Side-chain changes in a minibinder against a DUF3703 protein

A surface that mixes greasy side chains, charges and exposed backbone poses a chemical problem: a binder must cover the nonpolar parts without stranding polar groups away from water or a partner. The site on this target, a DUF3703 domain-containing protein from Gammaproteobacteria, is such a surface. All structures and binding outcomes here were computed, not measured.

Target sequence: MSKFAKRIAPYVKSELEKADQLQKSGDYALAFTHLENAHVLGQAATYWHVKVHILMLRWGIKKNDRHEIFGQLIRIIGAAALTAIKGVPTGNTGGSNVSPIAVMPIKPEHEAIITMLKDKH

Starting binder, 85 residues: DLETMEELAMMAKLQVAFIEGLERDERAIEERDRREAEELGPEERERREDERDERDEPPLDEVRFVKEVVKDNLEIILALYEASQ

This is the structural model for those sequences.
Amino acid sequence: MSKFAKRIAPYVKSELEKADQLQKSGDYALAFTHLENAHVLGQAATYWHVKVHILMLRWGIKKNDRHEIFGQLIRIIGAAALTAIKGVPTGNTGGSNVSPIAVMPIKPEHEAIITMLKDKH
Amino acid sequence: DLETMEELAMMAKLQVAFIEGLERDERAIEERDRREAEELGPEERERREDERDERDEPPLDEVRFVKEVVKDNLEIILALYEASQ
């Protein structure tokens, strides 16, 4: 885990703990807002960025929200590639109704995937 | 429907290619780390690790973590594909 990922960890974990408690008590809407806070805090670190999207995917599955499920499947791939390339804008909440990159939501993600595929094959 | 199945199939193919690339990266990082452990002292190894961290180059544990996540993601995609048939 990177030095930044270790430094931001207490703040990300605090939001994830709140999200978990709220989801267990049935308050799914408020739980998701804490997942969004965790995304904002951790999106510059590969480990946290990917982990938060996994938890958003799990939230979508429990809510049977097809749009969120499909969006998070795509975002998990993008998070790994984009974090390595440092393309993620500050403040992005990570929900499927918010672009993964506020300025260029699809291009950097697609470029990262294409570059990865060309370099490895 | 058919369009959904085509999207899931494309996602699955991309995930397989991504996993293969991550396995290749993992092997390259393992070899580099082994070589540096054999050739460099602790201070120079730490300096190089710090330089890579400053460039946001992922260490071995992060590459392994991402590989496992992509594998799990692929399983979900395949389950959704099967359910949509």

The first variant, Phe65→Ile + Leu80→Glu, ranked worse than the start. Both mutations lay in the binder's third helix, one removing an aromatic ring and the other putting a charge in place of a hydrocarbon. Neither design could be placed reliably on the target, so contacts offered no explanation.

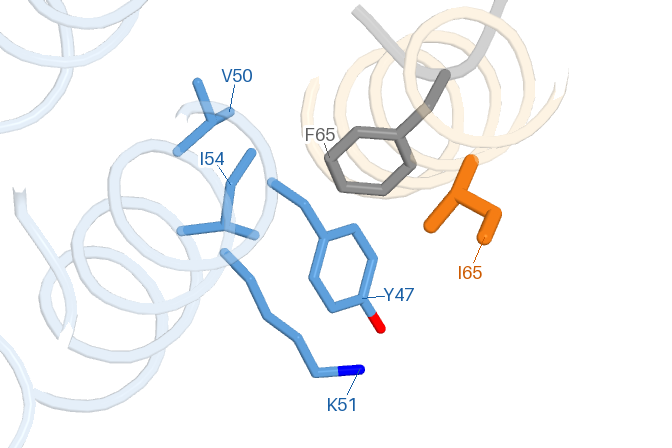
Phe65→Ile near target Tyr47, Val50, Lys51 and Ile54, with the old side chain gray, the new one orange and target residues blue. Throughout, dashed lines are the polar contacts of just the one model drawn; the description keeps to bonds found in a majority of the models.

Glu7→Met + Asp56→Gly, also made from the start, ranked far better and became the working design. The complex now had a well-defined arrangement, with Met7 in the binder's first helix lying against target Phe70. Binder Gly56, in a loop, made no consistent contact. A flexible, nonpolar methionine suits an aromatic face better than a carboxylate does, but glycine may also have eased the loop, and the two effects were not separated.

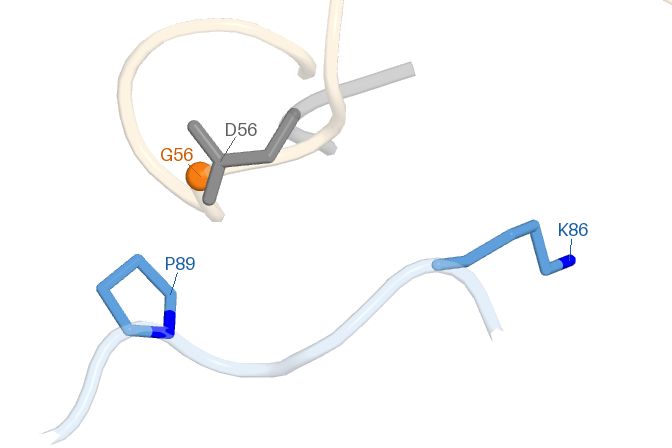
Asp56→Gly, with target Lys86 and Pro89.

With Phe18→Trp, predicted affinity was far lower. The phenylalanine had reached from the first helix to target Ile77, Ala80 and Ala81, whereas the tryptophan variant had no dependable placement. Alanines leave a neighbor close to the helix backbone, so there was probably no room for the larger ring.

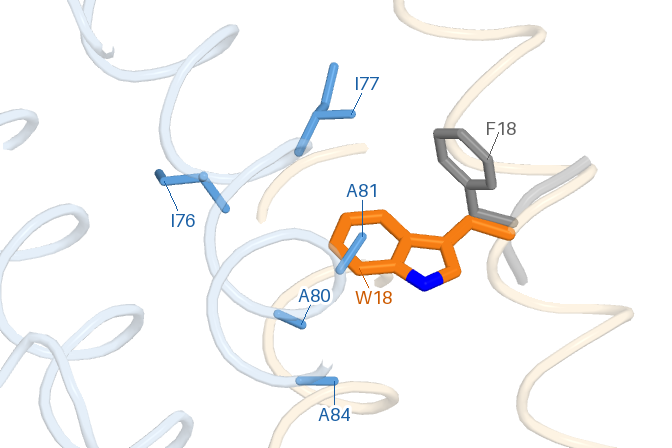
Phe18→Trp beside target Ile77, Ala80 and Ala81.

Val66→Asp ranked far worse than the working design. This third-helix valine had rested against target Ala80 and Thr83, and after the mutation the binding mode became uncertain. The likely cost was stripping water from a carboxylate in a spot with no compensating charge.

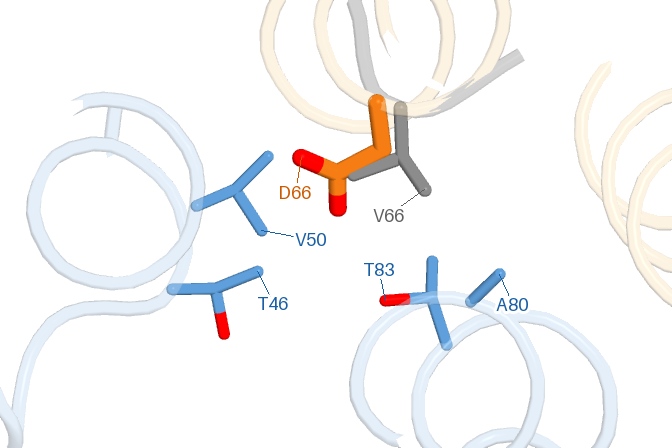
Val66→Asp, overlaid on the earlier design's pose, with target Thr46, Val50, Ala80 and Thr83.

Leu14→Trp + Gly56→Glu gave much lower predicted affinity. Binder Leu14, in the first helix, had only grazed target Ile77, and Gly56 had no regular partner; the variant yielded no trustworthy complex. The indole may have crowded the interface, or the loop may have needed glycine's freedom to bend.

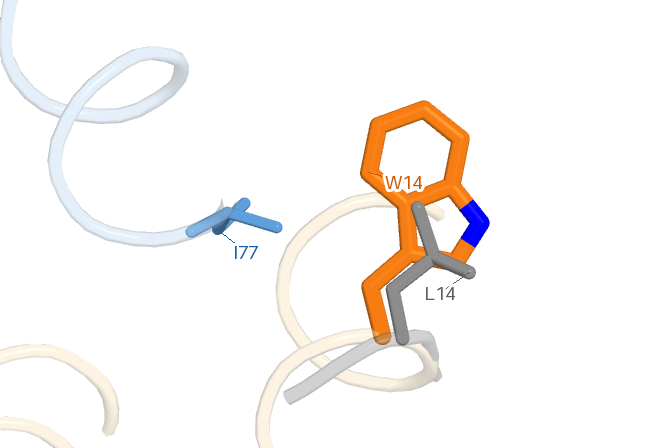
Leu14→Trp next to target Ile77.

The variant carrying Asp61→Met ranked worse. The aspartate, in the third helix, had hydrogen-bonded to the backbone of target Met1. Methionine is a poor substitute for a carboxylate as an acceptor, which may be why the binder's position could no longer be assigned with confidence.

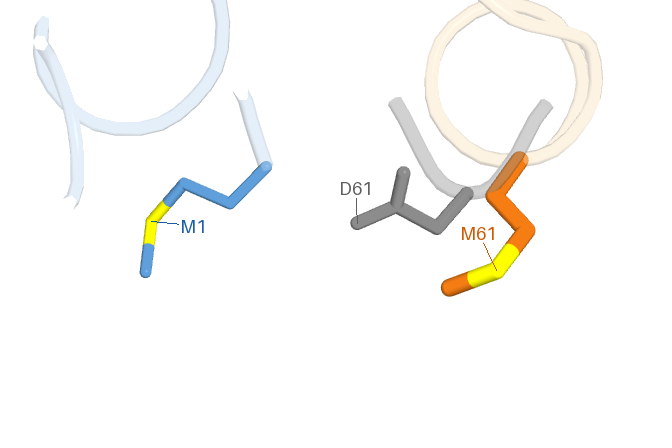
Asp61→Met and target Met1.

Predicted affinity fell steeply with Met11→Gly. The methionine had stretched across target Leu73, Ile74 and Ile77, and without it no clear binding mode emerged. Glycine has no side chain to cover that hydrophobic patch and also tends to loosen a helix, so both packing and the first helix itself may have suffered.

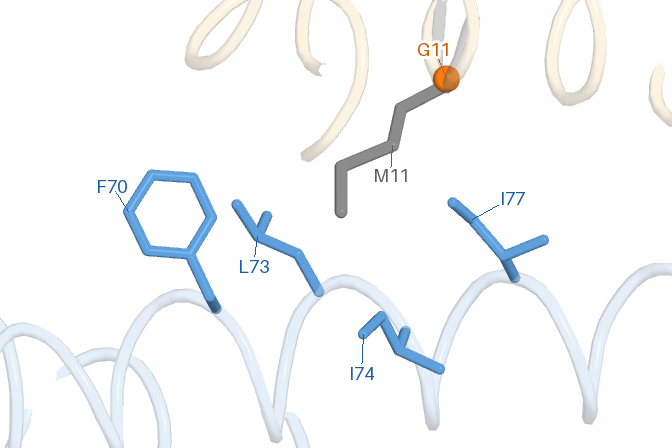
Met11→Gly, superimposed on the earlier design's pose, with target Phe70, Leu73, Ile74 and Ile77.

Asp50→Tyr, in the second helix, ranked worse. A salt bridge to target Lys3 gave way to a glancing contact from the neutral ring. Binder Asp53 also lost its hydrogen bond to that lysine's backbone, while binder Pro59 and Glu62 came away from target Met1 and Tyr47, respectively. The charge pair seems to have helped hold the target's N-terminal region in place.

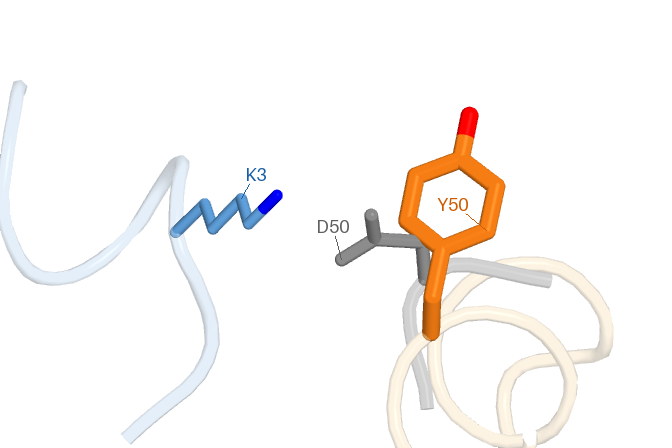
Asp50→Tyr beside target Lys3.

Asp25→Ala + Val69→Glu ranked better, and both mutations joined the working design. In the first helix, Asp25 had just brushed target Ala84; Ala25 sat against target Gly87, and binder Ala28 gained contact with target Pro89. In the third helix, Glu69 met target Val50 and Ile54, as valine had. Binder Pro58 and Val66 lost contact with target Thr83 and Ala80, respectively. A small, neutral residue plausibly let the first helix approach the target's loop, though neither mutation was tested alone.

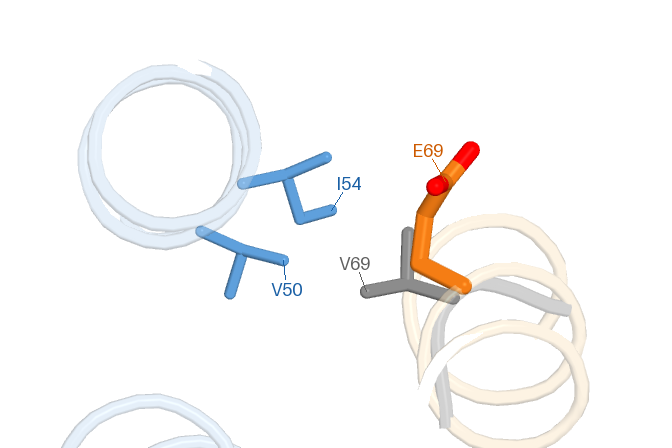
Val69→Glu with target Val50 and Ile54, the old binder overlaid on the new pose.

For Asp61→Gly + Phe65→Leu, predicted affinity was far lower. Glycine gave up the hydrogen bond to target Met1, and leucine reached only target Tyr47, where phenylalanine had also covered Val50 and Lys51. The binder shifted, adding contacts around target Tyr47 while its Thr4 and Leu8 left target Phe70 and its Thr4 lost a hydrogen bond to target Arg66. Changes in the third helix had apparently unseated the start of the first.

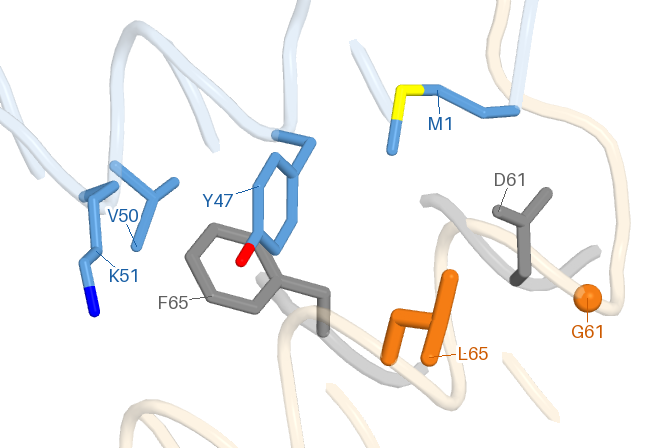
Asp61→Gly + Phe65→Leu, with target Met1, Tyr47, Val50 and Lys51.

Phe18→Ala raised predicted affinity and was carried forward. Alanine gave up the ring's contact with target Ile77 and only skimmed target Ala80 and Ala81. Elsewhere, binder Met11 reached target Phe70, and binder Pro58 and Val66 recovered target Thr83 and Ala80, although binder Val70 loosened from that alanine. Taken with the tryptophan result, this suggested that bulk at position 18 had propped the surfaces apart, even while making contacts of its own.

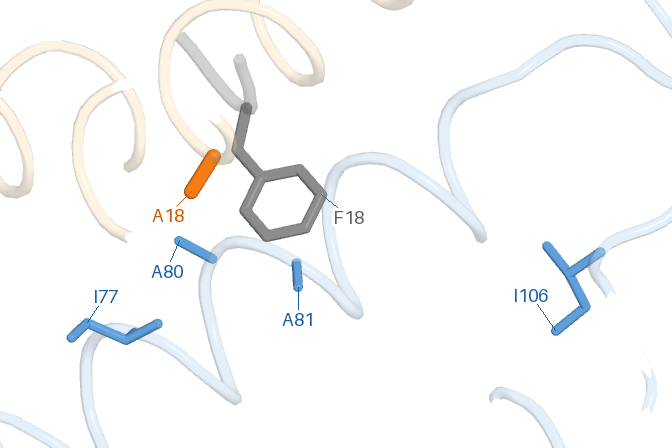
Phe18→Ala facing target Ile77, Ala80 and Ala81.

Glu39→Asp + Asp61→Thr ranked worse than this updated working design. Neither acid at position 39, in the first helix, engaged the target consistently. Threonine made only a faint contact with target Met1 in place of the hydrogen bond, and binder Pro59 and Glu62 parted from target Met1 and Tyr47. Position 61 was the likelier cause, in keeping with its earlier substitutions.

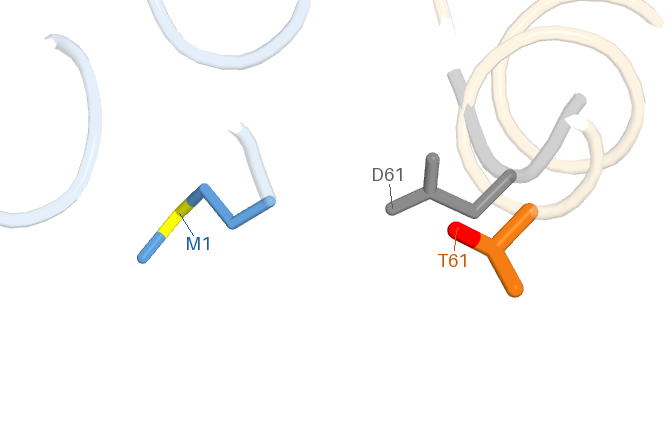
Asp61→Thr near target Met1.

Val70→Ser ranked far better and entered the working design. This third-helix valine had lightly touched target Ile76 and Ala80, and serine kept only the marginal contact with Ala80. The binder moved, however, bringing its Ala18 against target Ala80 and Ala81 and its Leu22 against target Ala80. Serine's own contacts explained little; its smaller size may have let the first helix settle closer.

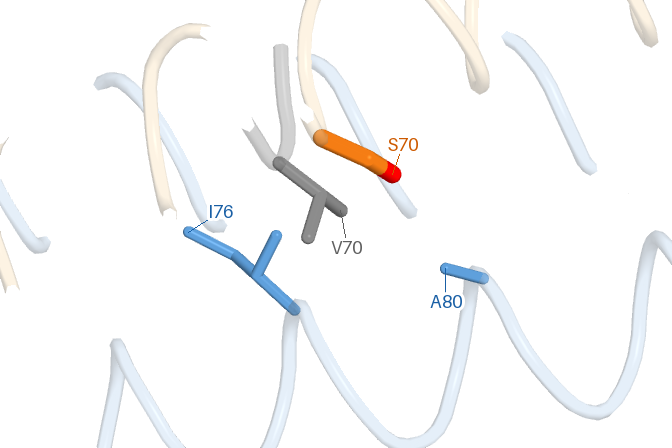
Val70→Ser opposite target Ile76 and Ala80.

Thr4→Glu + Glu62→Met lowered predicted affinity. Position 4 exchanged a hydrogen bond to target Arg66 for a salt bridge and stayed against target Phe70. Glu62 had touched target Met1 and Tyr47 and hydrogen-bonded to the backbone of target Ser2, whereas methionine lay against target Thr46 and Tyr47. Binder Asp53, Pro59 and Val66 also lost packing with target Lys3, Met1 and Val50, respectively. Losses around the target's N-terminus probably outweighed any benefit from the new charge pair.

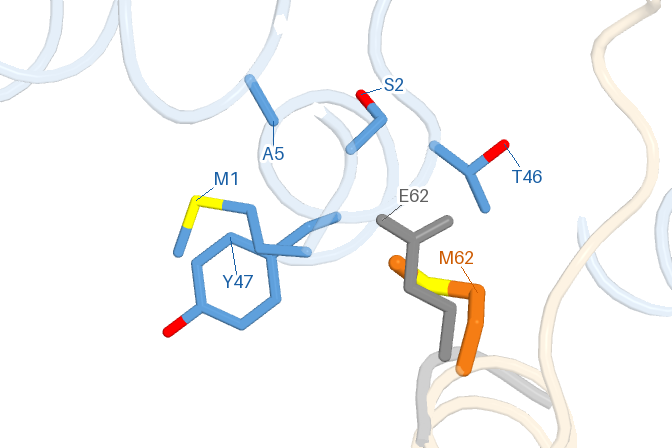
Glu62→Met among target Met1, Ser2, Thr46 and Tyr47.

Leu22→Val + Ala25→His left predicted affinity about unchanged, and the working design stayed as it was. Valine kept leucine's contacts with target Ala80 and Ala84 but not Thr83. Histidine traded target Gly87 for Ala84 and Val88 and hydrogen-bonded to the backbone of target Thr83. Other contacts were reshuffled, with binder Arg32 gaining target Pro89 and binder Ile29 and Pro58 losing target Gly87. Gains and losses appeared to cancel.

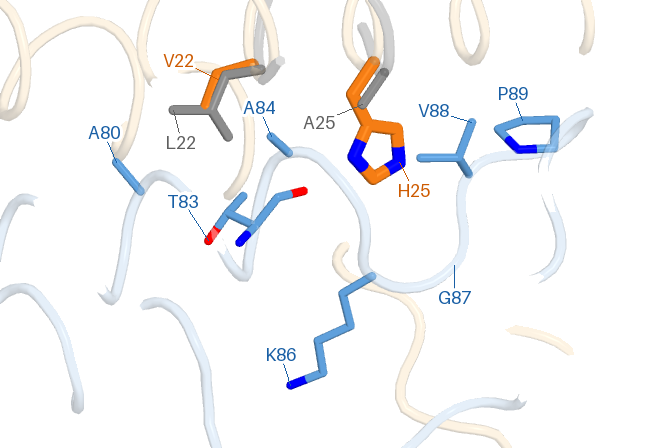
Leu22→Val + Ala25→His, with target Ala80, Thr83, Ala84, Gly87 and Val88.

Leu22→Tyr ranked far worse. Tyrosine retained leucine's contacts with target Ala80, Thr83 and Ala84 and even added hydrogen bonds to the target backbone at Ala80 and Ala81. Yet binder Ala18 lost its packing against those same two alanines, suggesting that the long ring wedged the first helix away.

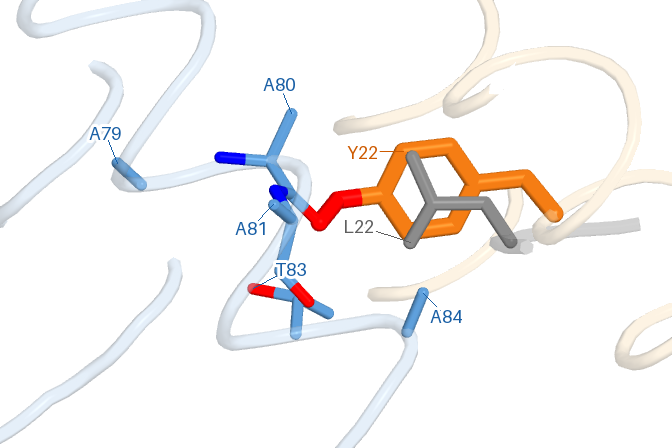
Leu22→Tyr alongside target Ala80, Ala81, Thr83 and Ala84.

The best design overall carried Glu7→Met + Phe18→Ala + Asp25→Ala + Asp56→Gly + Val69→Glu + Val70→Ser. It ranked far better than the start and had a confidently predicted interface.

Final sequence: DLETMEMLAMMAKLQVAAIEGLERAERAIEERDRREAEELGPEERERREDERDERGEPPLDEVRFVKEESKDNLEIILALYEASQ

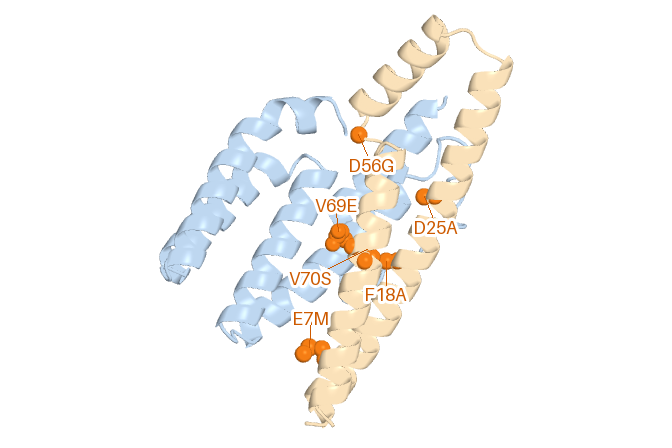
The whole final complex, with the target pale blue, the binder pale orange and side chains that differ from the start as orange spheres.

The predictions favor a binder whose side chains complement the relief of this target. Over the large hydrophobic target residues Phe70, Leu73, Ile74 and Ile77, that means nonpolar cover from binder Met7, Leu8 and Met11, of which only Met11 was tested alone. Opposite target Ala80, Ala81 and Ala84, it means small residues at binder positions 18 and 70, a medium aliphatic one at 22, and valine rather than an acid at 66. Binder Phe65, spanning target Tyr47, Val50 and Lys51, also appears preferred, as do binder Ala25, Gly56 and Glu69, though that evidence comes from paired mutations.

At the target's N-terminus, the predictions favor carboxylates: binder Asp50 for the charge of target Lys3, and binder Asp61 and probably Glu62 for the backbone of target Met1 and Ser2. They argue against removing those acids, stripping the side chain from binder position 11, or placing aromatic rings at 18, 22 and possibly 14, where a side chain's own contacts may come at the expense of the fit around it.